Side-chain replacements in a minibinder against a Curtobacterium HNH endonuclease

The target is an HNH endonuclease family protein from an unclassified Curtobacterium.

Target sequence: MLSGTLVSPYTGATIDFVRGNTTSTLVQIDHVVALENAWRTGAQQLSQREREALANDPENLFAVDGHSNSQKRSGDAATWLPADKAFRCTYVEHQVSVKSSYRLWVTPAERDAMTRILRNC

Starting binder: MLRRLLDALRRRTYDPNEPNNPNNPGPPLPIDSPEDRELLREMAEPSPEQAVHAFRQLGPPDEPQIFVSSESGQRVRVWRDEDGRIRSERL

All structures and binding effects here are predictions from modelled interfaces, not measurements.

As a variant of the starting design, our initial template, p.Thr13Ile is a weaker predicted binder. The binder's loop residue Thr13 rests against target Val106, Pro108 and Arg111. Isoleucine swaps its hydroxyl for extra hydrocarbon, but the variant cannot be placed reliably, so the cause stays open.

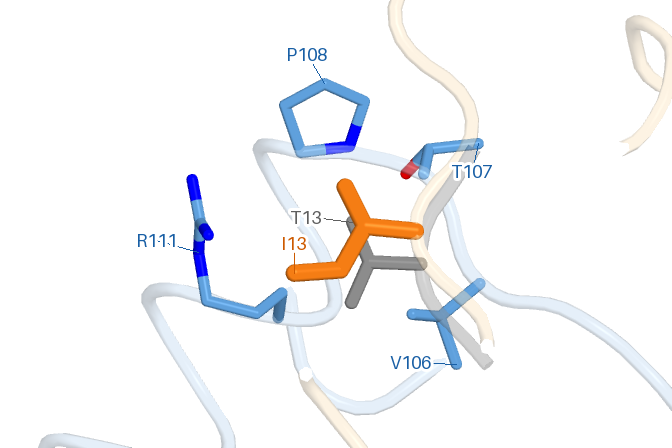
The p.Thr13Ile site by target Val106, Pro108 and Arg111, with the old side chain gray, the new one orange and target residues blue. Each close-up shows one of several predicted models, with close polar atoms joined by dashes; the discussion ignores those that don't recur across predictions.

Calculations indicate that p.Pro64Arg is roughly neutral toward complex formation. This binder loop position only grazes the target, at Gly20 with proline and at Leu2 and Arg19 with arginine. Nearby contacts shuffle, but the new charge finds no steady partner, and the template stays.

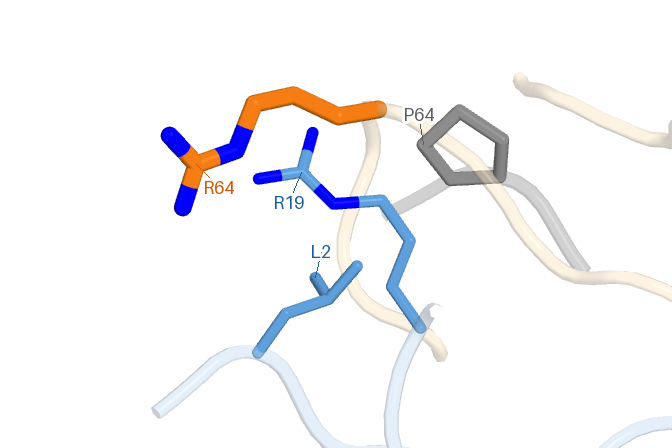
The p.Pro64Arg site by target Leu2 and Arg19, with the old binder laid onto the new pose.

Here p.Tyr14Leu and p.Gln65Glu are examined together, and predicted binding is diminished. In the template, binder Tyr14 forms a backbone hydrogen bond with target Val106, and the strand residue Gln65 hydrogen-bonds to target Ser3. The variant has no trustworthy pose, and neither replacement can be blamed individually.

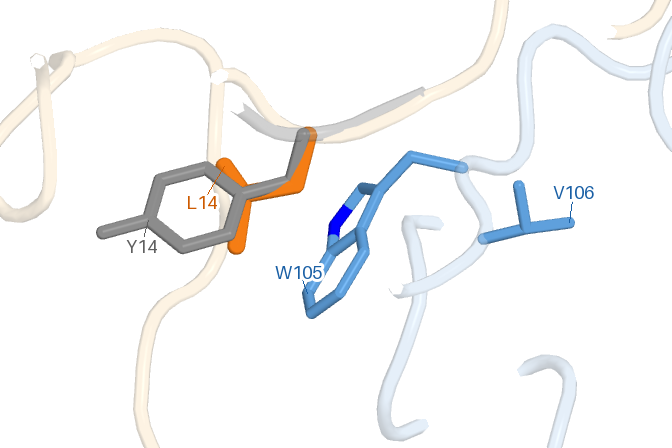
The p.Tyr14Leu site by target Trp105 and Val106.

The change p.Asp36Ala is made in the binder's second helix, and the computed outcome is a decline. Both side chains lie against target Trp39, while the backbone of binder Leu29 loses a hydrogen bond to target Arg40. Alanine may offer too little surface, or the carboxylate itself may matter.

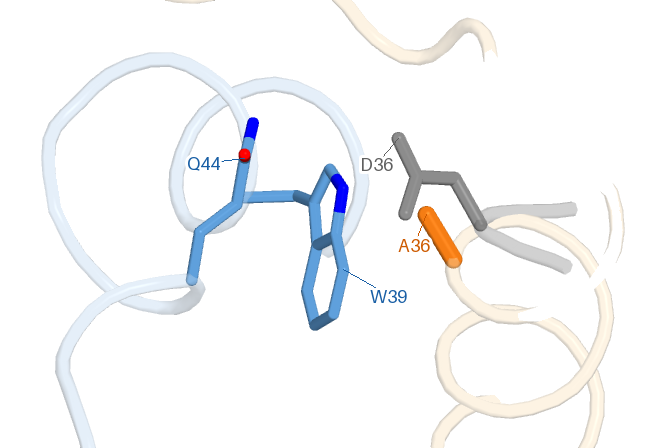
The p.Asp36Ala site by target Trp39 and Gln44.

Relative to the template, p.Pro30Ile with p.Glu71Met seems to disfavor the modelled complex. Binder Pro30 hydrogen-bonds through its backbone to target Gln44, whereas Ile30 makes no lasting contact. Met71 touches target Leu35 and Glu36 but lacks Glu71's hydrogen bond to the Leu35 backbone. Either loss could be responsible.

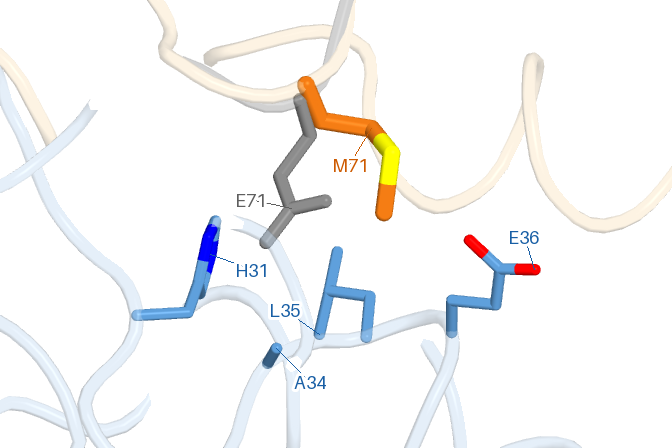
The p.Glu71Met site by target His31, Ala34, Leu35 and Glu36.

According to the prediction, p.Ala54Val makes the binder about as good as before at holding the target. Valine, in the third helix, keeps alanine's contact with target Ile29 and also reaches target Ala63. There appears to be room for it but little reward, so the template keeps alanine.

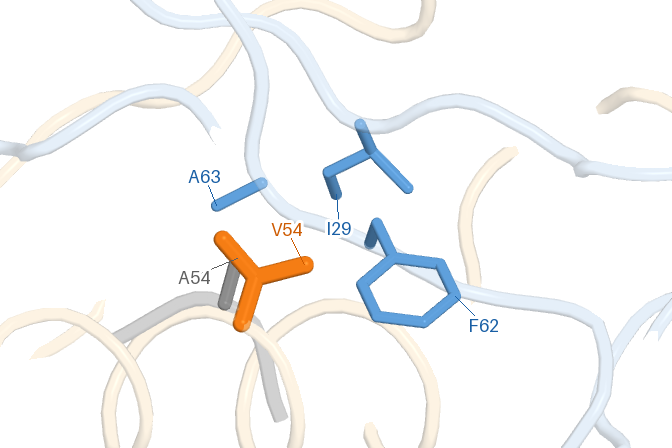
The p.Ala54Val site by target Ile29, Phe62 and Ala63.

The variant p.Leu9Arg is expected to be a weaker binder than the template. Leu9, in the binder's first helix, nestles against target Val106, Arg111 and Met114. Arginine gains a hydrogen bond to target Thr115 but gives up Val106 and Met114. That probably trades good hydrophobic packing for a positive charge awkwardly near target Arg111.

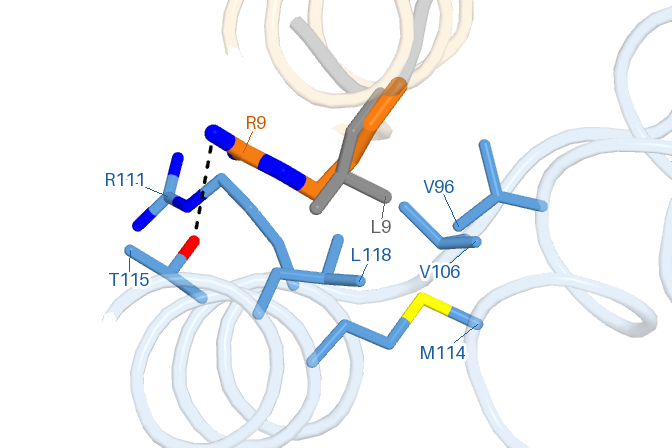
The p.Leu9Arg site by target Val106, Arg111, Met114 and Thr115.

Our calculations indicate that p.Asp36Leu disfavors complex formation. Leucine still meets target Trp39, and binder Leu29 again loses its hydrogen bond to target Arg40. Since both a small and a large nonpolar residue fare worse, aspartate's polarity or charge probably matters more than size, though the contacts do not show how.

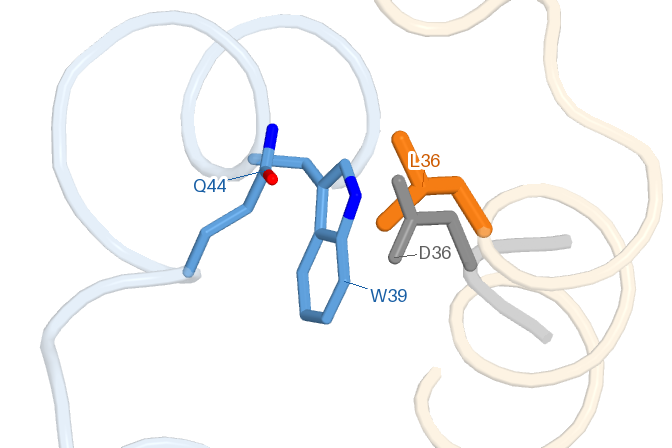
The p.Asp36Leu site by target Trp39 and Gln44.

With p.Gln50Leu, computed binding is essentially unaffected. Gln50, in the binder's third helix, hydrogen-bonds to target Asn56 and the Ala55 backbone while leaning on target Ile29 and Leu61. Leucine retains only the latter two, so nonpolar packing may make up for the lost bonds. The template is unchanged.

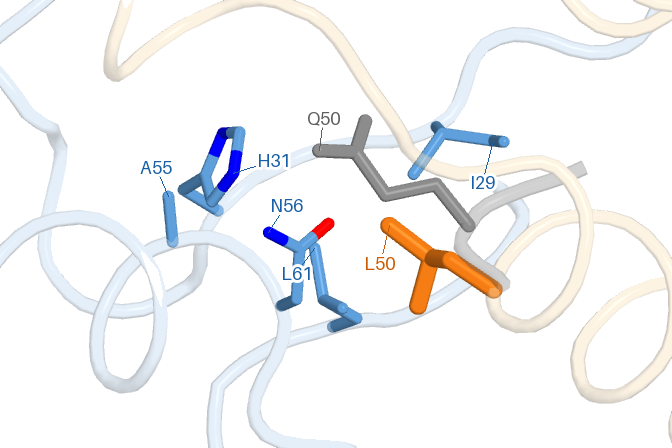
The p.Gln50Leu site by target Ile29, Ala55, Asn56 and Leu61.

The binder loop receives p.Ile31Val, and the predicted outcome is no real change. The shorter side chain lets go of target Glu36 but stays on Trp39 and Arg40, which suggests those are the more useful contacts. Isoleucine remains in the template.

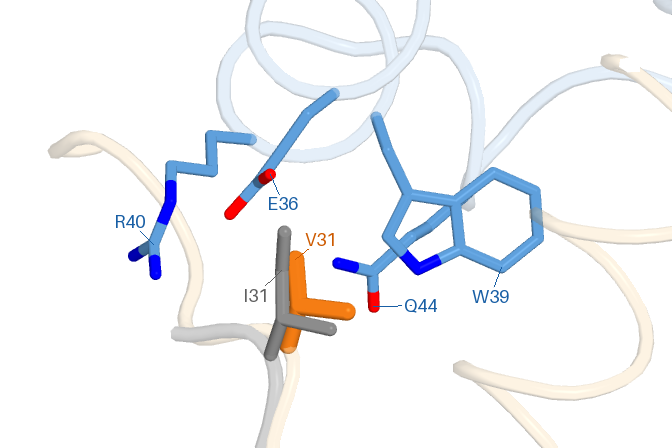
The p.Ile31Val site by target Glu36, Trp39 and Arg40.

In the model, p.Leu40Val seems to leave complex formation much as it is, and the template stays. Leu40, in the binder's second helix, spans target Leu35, Glu36 and Trp39, while valine reaches only Trp39. The bond from binder Leu29 to target Arg40 disappears here too, so its loss alone is unlikely to explain the Asp36 results.

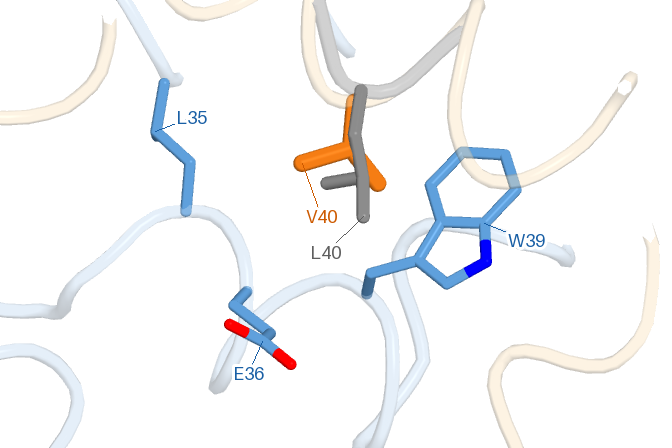
The p.Leu40Val site by target Leu35, Glu36 and Trp39.

The prediction is that p.Ala8Phe makes the binder better at holding the target. Ala8, in the first helix, scarcely reaches target Val96 and Ser100. The phenyl ring lies against both and against Lys99, and binder Leu9 now meets Val96 too. Covering this underused surface likely explains the gain, and the variant becomes the template.

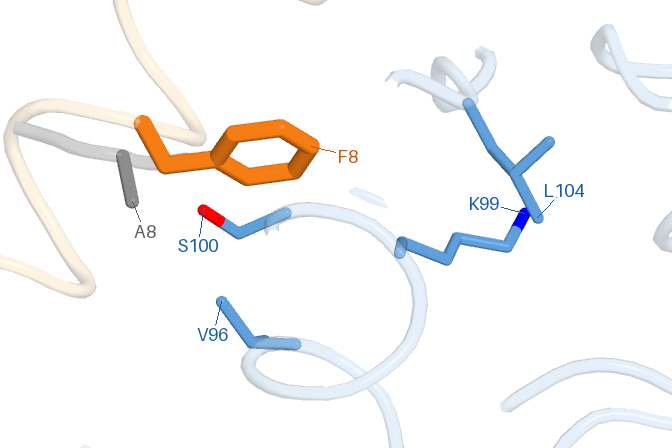
The p.Ala8Phe site by target Val96, Lys99 and Ser100.

As a variant of this template, p.Glu63Val is predicted to be about equally effective. The binder's loop residue Glu63 contacts target Arg19 and hydrogen-bonds to the Gly20 backbone. Valine instead touches target Leu2 and Arg19, and binder Ser70 loses its hydrogen bonds to target Ile29. The glutamate looks dispensable, but valine is not carried forward.

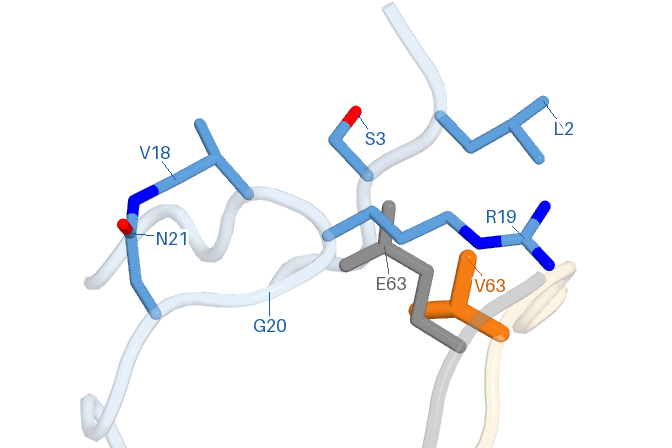
The p.Glu63Val site by target Leu2, Arg19 and Gly20.

Calculations indicate that p.Ala44Asp together with p.Ile66Thr favors complex formation. In the binder's second helix, Ala44 only brushes target Leu35, whereas aspartate hydrogen-bonds to target His31. Strand position 66 stays marginal near target Val27 with either residue, and binder Asp36 gains a hydrogen bond to target Trp39. The His31 bond is a plausible cause, but neither replacement is tested alone. Both enter the template.

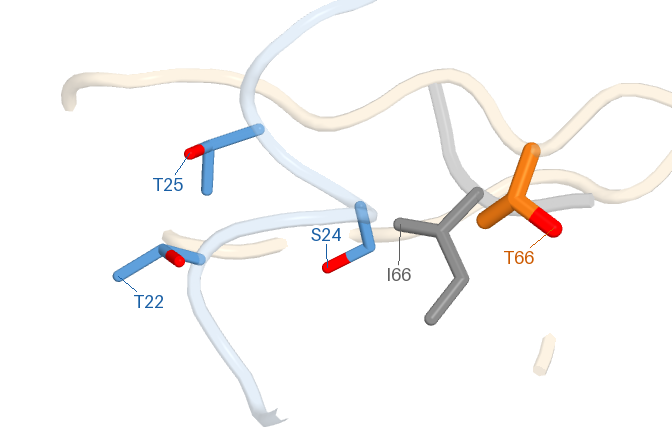
The p.Ile66Thr site by target Thr22, Ser24 and Thr25.

Here p.Glu63Ala is examined, and predicted binding is enhanced. In the current template Glu63 merely skims target Thr5, and alanine likewise skims Gly4, while binder Met43 regains a contact with target Leu35. These contacts do little to explain the gain. Valine was neutral on an earlier template, so smallness or context may count for more than removing the charge. Alanine is carried forward.

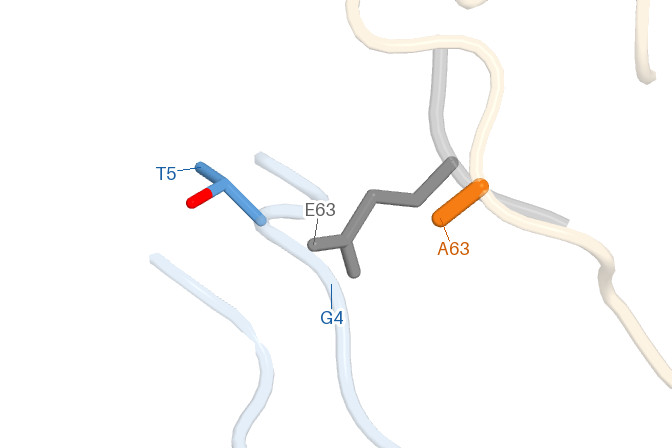
The p.Glu63Ala site by target Gly4 and Thr5.

A change is made to a binder loop, p.Pro46His, and the computed outcome is a decline. Both residues make only glancing contact with target Ile29, and distant contacts shift, with binder Leu6 leaving target Thr115. Proline may help by stiffening the link between the second and third helices.

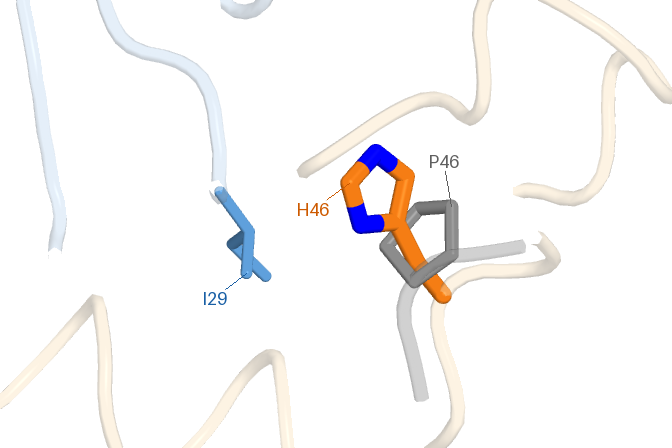
The p.Pro46His site by target Ile29.

Relative to the template, p.Phe67Met seems to strongly disfavor the predicted complex. Phe67, on the binder's first strand, covers target Val27, Gln28, Ile29 and Ala63, while methionine holds only Ile29. A flexible chain apparently cannot replace a broad, rigid ring on these target strands.

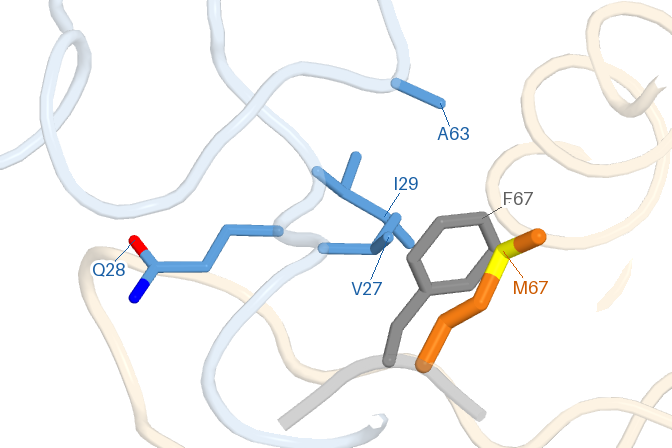
The p.Phe67Met site by target Val27, Gln28, Ile29 and Ala63.

The best design overall carries p.Ala8Phe, p.Ala44Asp, p.Glu63Ala and p.Ile66Thr. It is predicted to bind far better than the start, with a confidently modelled interface.

Final binder: MLRRLLDFLRRRTYDPNEPNNPNNPGPPLPIDSPEDRELLREMDEPSPEQAVHAFRQLGPPDAPQTFVSSESGQRVRVWRDEDGRIRSERL

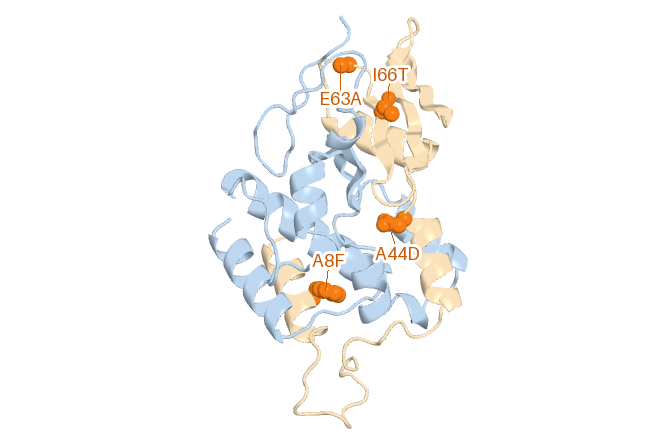
The whole final complex, with the target pale blue, the binder pale orange and the side chains that differ from the start as orange spheres.

For this target, the predictions favor an aromatic ring at binder position 67 over target Val27, Ile29 and Ala63, another at position 8 against target Val96, Lys99 and Ser100, and leucine at position 9 by target Val106 and Met114. Around target Trp39 they favor aspartate at binder position 36, with aliphatic residues at 31 and 40 that can be as small as valine. They also favor keeping binder Thr13 and Pro46, placing alanine at 63 and, as a pair, using Asp44 by target His31 with Thr66. Binder positions 50, 54 and 64 tolerate the replacements tried.

The models argue against a positive charge at binder position 9, nonpolar residues at 36 and, most of all, giving up the ring at 67. More tentatively, since they change only in pairs, binder Tyr14, Pro30, Gln65 and Glu71 are best left alone.